# Interface mutations in an antibody Fv against an RNA recognition motif

The target is an RNA recognition motif (RRM) from Candidatus Kentron sp. SD.

Target sequence: MKKLRVTGFPPIVSKDEIIRVFGNYGTIKEVKKAFGAGIAYVYMTYDYQASKAVKELNGTKILLINFPSFKSSGGTFYFFLYTPSRTME

Starting Fv, numbered sequentially along each chain: VH: EVQLVESGGGLIQPGGSLRLSCSASEFTFSDAYMTWVRQAPGKGLEWVSIISKEGLIVYADSVKGRFSISRDDSRNTLYLQMNSLRAEDTAVYYCARLEYQDEGGKFTNHIEIWGQGTMVTVSS VL: QSALTQPPSASGSPGQSVTISCTGTRSNIGDSDYLSWYQQHPGKAPKLIISEVSKRPSGVPARFSGSKSGNRASLTVSGLQTEDEADYYCSSIDESRDRMVFGTGTKVTVL

Predicted starting complex, target first:
Amino acid sequence: MKKLRVTGFPPIVSKDEIIRVFGNYGTIKEVKKAFGAGIAYVYMTYDYQASKAVKELNGTKILLINFPSFKSSGGTFYFFLYTPSRTME
Amino acid sequence: EVQLVESGGGLIQPGGSLRLSCSASEFTFSDAYMTWVRQAPGKGLEWVSIISKEGLIVYADSVKGRFSISRDDSRNTLYLQMNSLRAEDTAVYYCARLEYQDEGGKFTNHIEIWGQGTMVTVSS
Amino acid sequence: QSALTQPPSASGSPGQSVTISCTGTRSNIGDSDYLSWYQQHPGKAPKLIISEVSKRPSGVPARFSGSKSGNRASLTVSGLQTEDEADYYCSSIDESRDRMVFGTGTKVTVL
């Protein structure tokens, strides 16, 4: 099991939307999302799945229009992913 | 002692605007998450909005598009701009400080300190 | 906006115990760690009594205790005293919707 700290998203990005995005990279054990802070912790079942998510998703441009919580026709954000036991560039 | 003092309440007609202020003292305001909570006369508590120390904002559905929360860290002041006021907005408005902590995904987040409130009455 | 459901009133004599329920959903109580309770005396601002389901802040008497089972939380006031006569509100955060919710409120009367 591997824990990812996820930042950079607007607070109205829901826990379910985070689960959907990270589910593309593997099995999610749990997501803990802070209230109003744009911070979440994603717990992936296997370390290689978490490493795949970091490699493919970290710093990647995300379109807000692809998220049901937004009514705007434009806008972007980035997920920034960190592991507590590793330094990432 | 930590204090939160709300001001700017009063009587206003429907469709009007008011700006509430909340002066904070005896803590580091720029490190705090702040919130507004309201209470209609004889009714329960209703959350209105939150603003993080970084300025990230969430609103309750009942006030989205009409109310705007803001903060001025240099003046230790929280604001609530209320536009297009309705009778159902009649309430005591409390300024409040949240206790927020993140211990590696174990979050603490609750209202720790409440102001005494300011009354807003929307009536013709 | 949903509210957490509380009984409108509860009562007891001095020295007795009173338990107040707070019922919600899986997303705002069952799976949430953010459950808190507030006490409000007439004409006064609310005051925090319990945070994180069962933790008492410094200065809150030990006769206040909190618990949770499933989608239902409880506040128990043991050894009821006259100053405990007040309104009590539960509160939680719905992580799926990023919103704070309050209970409907319970008026506690000391007989």

All structures and effects are computed predictions, with nothing measured in a laboratory.

## CDR-H2 and CDR-L1

The first round builds heavy-chain L56->I from the starting Fv, which serves as the template until a variant surpasses it. This variant is predicted to be the weaker binder. Both side chains rest against target P11 and A37, but heavy-chain Y33 and Y100 lose contact with A37, and light-chain D33 loses its salt bridge to target K32. Branching next to the backbone may shift how the loop sits, and L56 stays.

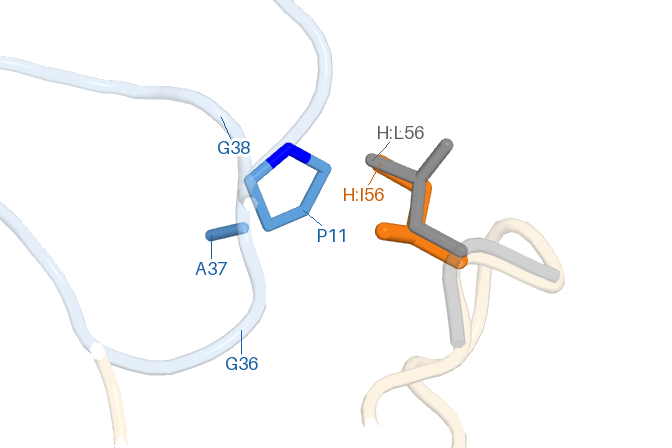
Heavy-chain L56->I, with the old side chain gray, the new one orange, and target P11, G36, A37 and G38 blue. Here and below, any dashes link polar atoms that lie close in one sampled model; the description keeps to bonds found in a majority of the models.

With light-chain D33->E, predicted binding stays about where it was. Either acid forms a salt bridge with target K32, so the flexible lysine seems to accommodate the extra methylene. The template keeps D33.

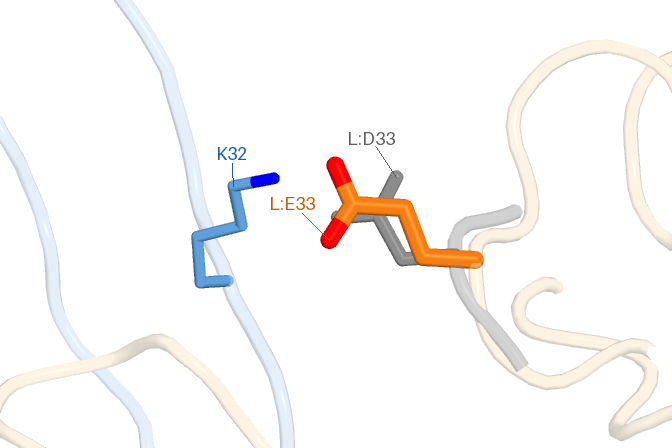
Light-chain D33->E beside target K32.

## The CDR3 loops along target K32 to F35

In the model, light-chain I93->L appears to leave the Fv worse at binding the target. Both isomers lie against target F35, as do heavy-chain W47 and I50 and light-chain M100. The contacts do not explain the decline, although a pocket around an aromatic ring may be sensitive to side-chain shape. I93 is retained.

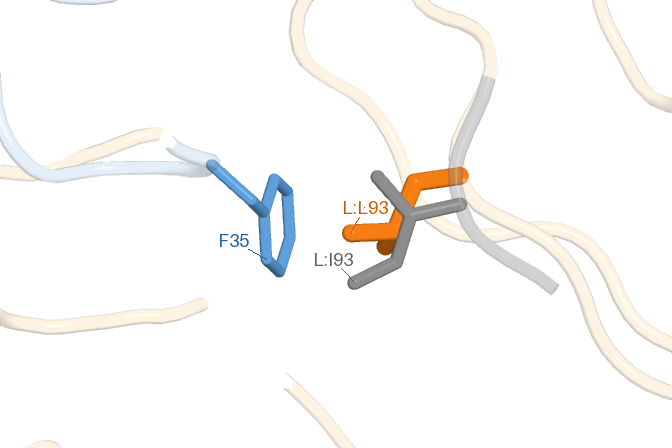
Light-chain I93->L beside target F35.

The heavy-chain F107->Y variant is expected to bind less strongly. Phenylalanine lies across target K32, K33, A34 and Y41, whereas tyrosine keeps only K32, and heavy-chain Y100 also loses target A37. The added hydroxyl may displace the ring from a surface that suits a nonpolar group. F107 remains.

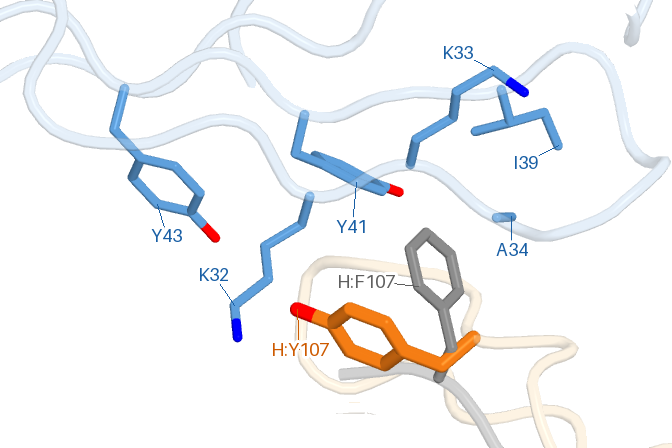
Heavy-chain F107->Y with target K32, K33, A34, I39, Y41 and Y43.

## CDR-L3 and CDR-H2 near target P11 to D16

When light-chain S96->N is introduced into the template, predicted binding improves. Serine only grazes target S14 and K15. Asparagine settles against target K15 and D16 and hydrogen bonds to both backbones and to the D16 side chain, while its own backbone bonds with that of K15. The longer amide, both donor and acceptor, plausibly reaches partners that serine cannot. N96 joins the template.

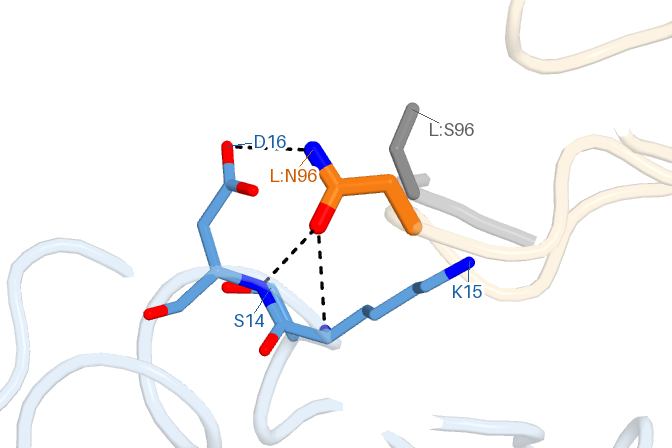
Light-chain S96->N with target S14, K15 and D16.

Built from this new template, the heavy-chain V58->L variant is the stronger binder in the prediction. Valine meets only target P11, while leucine also reaches I12, F35 and G36. Heavy-chain N109 stops packing against F35, and two hydrogen bonds disappear: that from light-chain Y34 to the target K33 backbone, and the backbone pairing of light-chain N96 with target K15. The wider hydrophobic coverage apparently outweighs these losses, and L58 is carried forward.

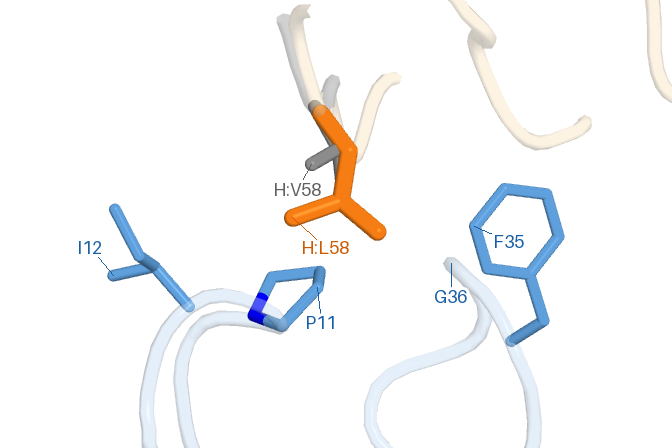
Heavy-chain V58->L with target P11, I12, F35 and G36.

For light-chain E95->L, modelled binding gets worse. A salt bridge with target K15 gives way to nonpolar contact with target F35. Charge pairing seems more valuable here than further burial of an already surrounded ring, and E95 stays.

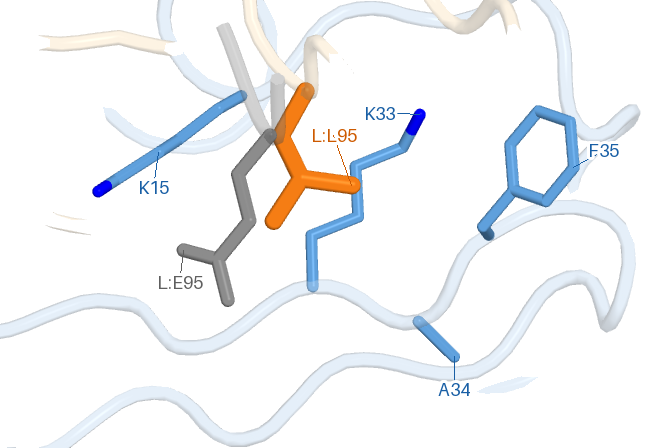
Light-chain E95->L with target K15, K33, A34 and F35.

## CDR-H3 and neighbouring loops

The paired mutation heavy-chain N109->Q/light-chain R99->E appears, in the model, to leave the Fv better at binding. In the template, N109 hydrogen bonds to the backbone of target F35; glutamine keeps that bond and also packs against the residue. Light-chain position 99 only brushes F35 before and after.

Elsewhere, heavy-chain D102 gains a salt bridge with target R5, heavy-chain F107 reaches target I39, and light-chain E95 bonds to the target K33 backbone, while heavy-chain Y100 loses target A34. Glutamine's reach may help, as may a more negative charge near this lysine-rich surface, but the round does not separate them. Both mutations enter the template.

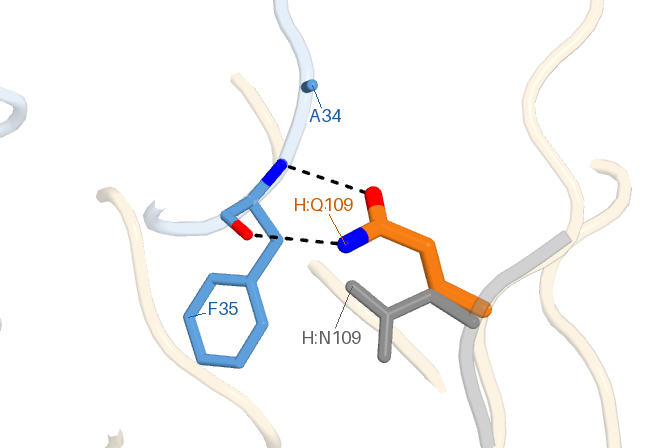
Heavy-chain N109->Q with target A34 and F35.

The heavy-chain G105->A/F107->L variant is predicted to bind less strongly. Of the ring's contacts with target K32, K33, A34, I39 and Y41, leucine preserves only A34, and position 105 remains marginal to the interface. Heavy-chain Y100 regains A34, but heavy-chain G104 loses its backbone hydrogen bond to target K3. Loss of the broad aromatic face is a plausible cause, though alanine could also constrain the loop. Neither mutation is kept.

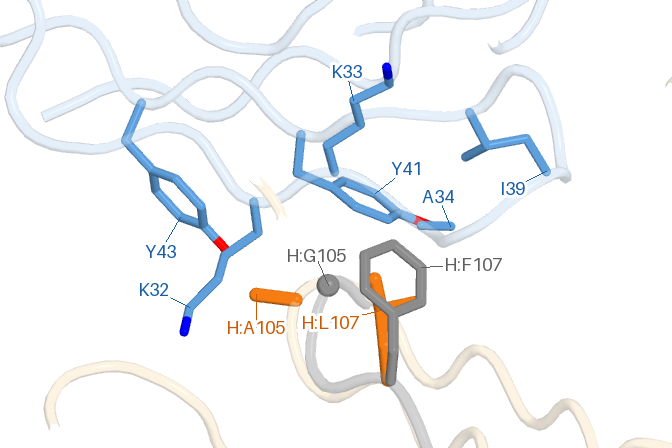
Heavy-chain G105->A/F107->L with target K32, K33, A34, I39, Y41 and Y43.

When heavy-chain I57->T is introduced in CDR-H2, computed binding holds roughly steady. Isoleucine skims target P11 and I12, threonine skims only P11, and heavy-chain L58 loses target G36. So peripheral a position appears to tolerate a polar group. The template retains I57.

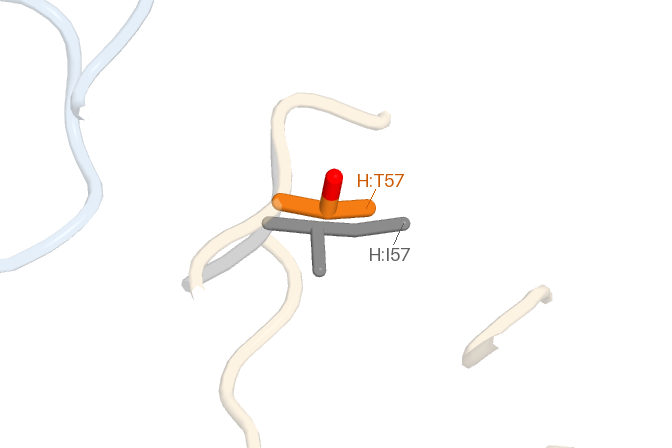
Heavy-chain I57->T, with no target residue close enough to be drawn.

The next round derives heavy-chain D102->S from the template and gives a weaker predicted binder. Serine still hydrogen bonds to target Y41 but gives up packing against it, along with the salt bridge to target R5. Heavy-chain G104 also loses its bond to target K3. New contacts from heavy-chain L56, G105 and F107 to target A37, Y43 and A40, respectively, do not compensate, which suggests that the charge matters. D102 stays.

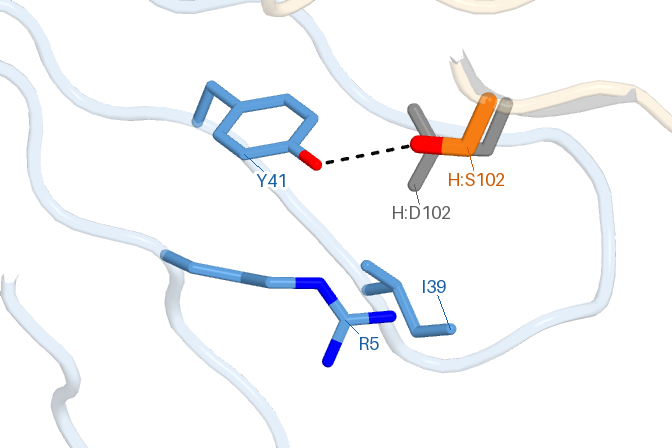
Heavy-chain D102->S with target R5, I39 and Y41.

With heavy-chain G104->P/F107->H, predicted binding gets far worse. Position 104 loses its backbone hydrogen bond to target K3. Histidine keeps target K32 and Y41 and hydrogen bonds to Y43, but no longer covers K33, A34 or I39. Heavy-chain Y100 and Q109 pick up A34, while light-chain D33 approaches the like-charged target E30. A smaller polar ring and a stiffer loop could both contribute, and the pair is discarded.

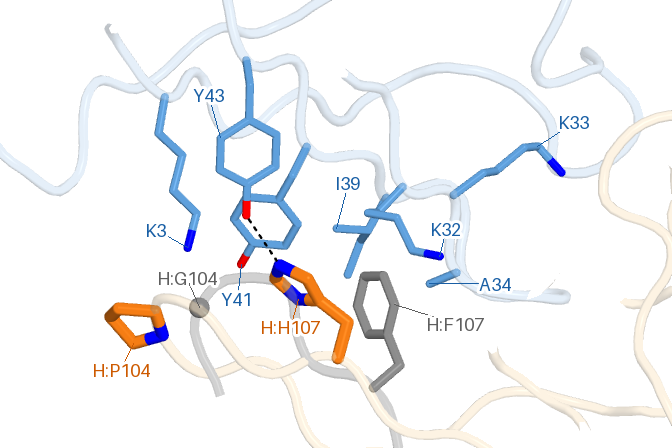
Heavy-chain G104->P/F107->H with target K3, K32, K33, A34, I39, Y41 and Y43.

## The heavy-chain loops at target P11 and K3

Modelled again on the current template, heavy-chain L56->I appears to leave the Fv far worse at binding. Isoleucine keeps target P11 and adds A37, and light-chain D33, Y34 and E95 gain contacts with target K32, K33 and K15, respectively. However, heavy-chain L58 loses target I12, heavy-chain D102 loses its salt bridge to target R5, and heavy-chain F107 loses target I39. As in the first round, the cost seems to fall on other parts of the interface. L56 remains.

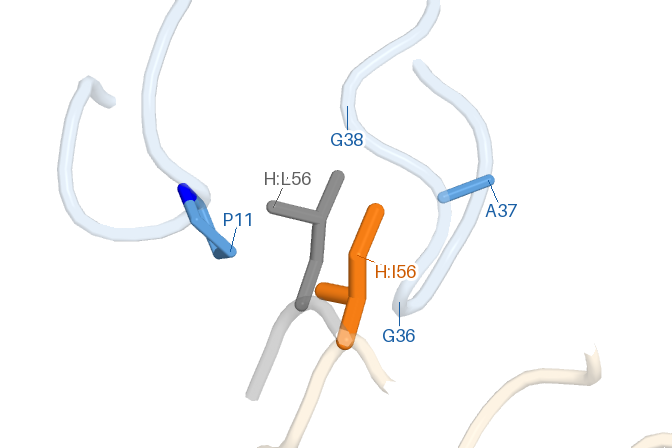
Heavy-chain L56->I with target P11, G36, A37 and G38.

The heavy-chain L56->R variant is expected to bind about as strongly as the template. Arginine rests on target P11 as leucine does, presumably through its aliphatic stem, and forms no salt bridge. It is not adopted.

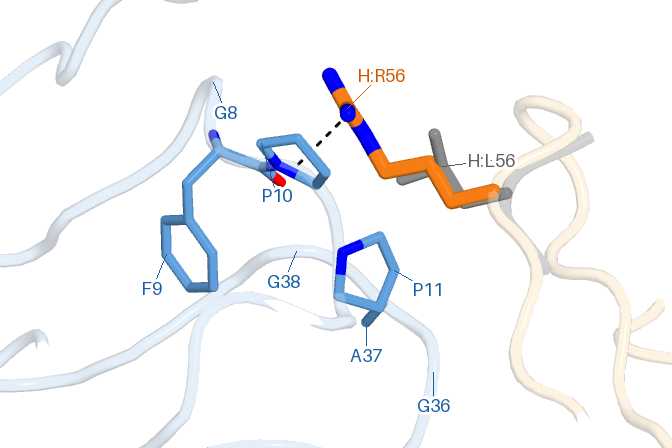
Heavy-chain L56->R with target G8 to P11 and G36 to G38.

When heavy-chain G104->P/light-chain E99->D is introduced, predicted binding declines. Here proline keeps the backbone hydrogen bond to target K3 and packs against K3 and Y41, while either acid at light-chain position 99 scarcely meets target F35. Heavy-chain L56 gains target A37, and light-chain Y34 and E95 gain contacts with target K33 and K15. These contacts do not account for the decline, and neither mutation can be singled out. The template is unchanged.

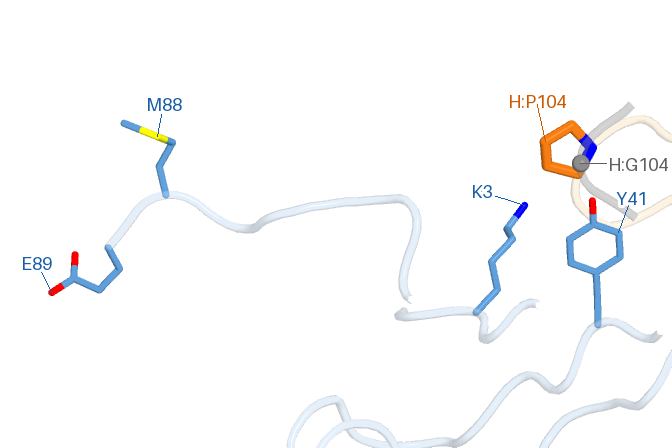
Heavy-chain G104->P with target K3, Y41, M88 and E89.

Built from the same template, heavy-chain L56->M is predicted to be neither appreciably stronger nor weaker. Methionine keeps target P11 and adds A37. Since isoleucine also reaches A37, that contact does not distinguish the outcomes. Leucine, arginine and methionine all lack isoleucine's beta branch, which may be what this position disfavors. L56 is kept.

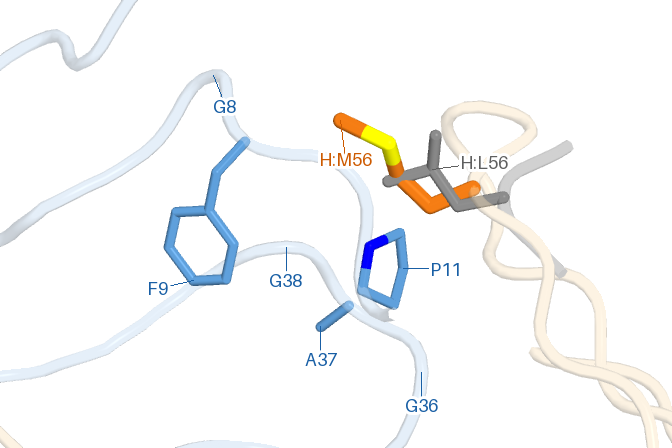
Heavy-chain L56->M with target G8, F9, P11 and G36 to G38.

## The whole interface

The best design carries heavy-chain V58->L/N109->Q and light-chain S96->N/R99->E. It is predicted to bind far better than the starting Fv, and its interface is modelled with confidence.

Final Fv: VH: EVQLVESGGGLIQPGGSLRLSCSASEFTFSDAYMTWVRQAPGKGLEWVSIISKEGLILYADSVKGRFSISRDDSRNTLYLQMNSLRAEDTAVYYCARLEYQDEGGKFTQHIEIWGQGTMVTVSS VL: QSALTQPPSASGSPGQSVTISCTGTRSNIGDSDYLSWYQQHPGKAPKLIISEVSKRPSGVPARFSGSKSGNRASLTVSGLQTEDEADYYCSSIDENRDEMVFGTGTKVTVL

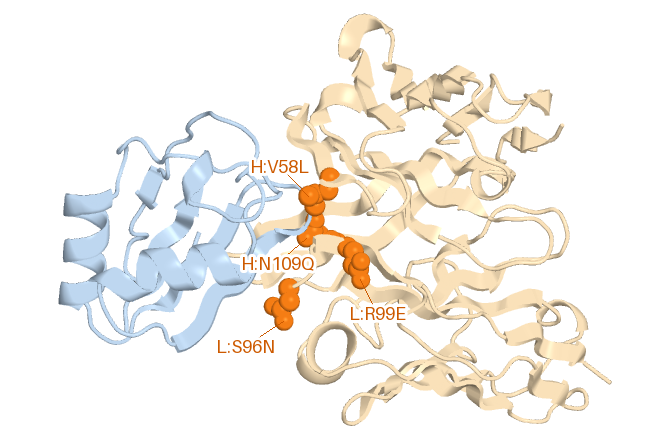
The final complex, with the target pale blue, the Fv pale orange, and side chains that differ from the start as orange spheres.

The predictions favor a hydrophobic enclosure for target F35, formed by heavy-chain W47, I50 and L58 and light-chain I93 and M100, with L58 also reaching target P11 and I12. Heavy-chain Q109 adds packing and a hydrogen bond at F35, though its benefit is seen only together with light-chain E99. Heavy-chain Y33 and Y100 cover target A37, and phenylalanine at heavy-chain 107 spans target K32 to A34, I39 and Y41.

Around this core, the predictions favor acids facing the target's basic residues: heavy-chain D102 at R5, light-chain E95 at K15 and K32, and light-chain D98 at K33. Heavy-chain G104 supplies a backbone hydrogen bond to target K3. Asparagine is favored over serine at light-chain 96, although its initial contacts are not evident in the final model.

The predictions argue against removing the charge at heavy-chain 102 or light-chain 95, and against seemingly conservative swaps to isoleucine at heavy-chain 56, leucine at light-chain 93 or tyrosine at heavy-chain 107. Leucine or histidine at heavy-chain 107, proline at 104 and alanine at 105 also occur only in weaker predicted binders, but always alongside another mutation.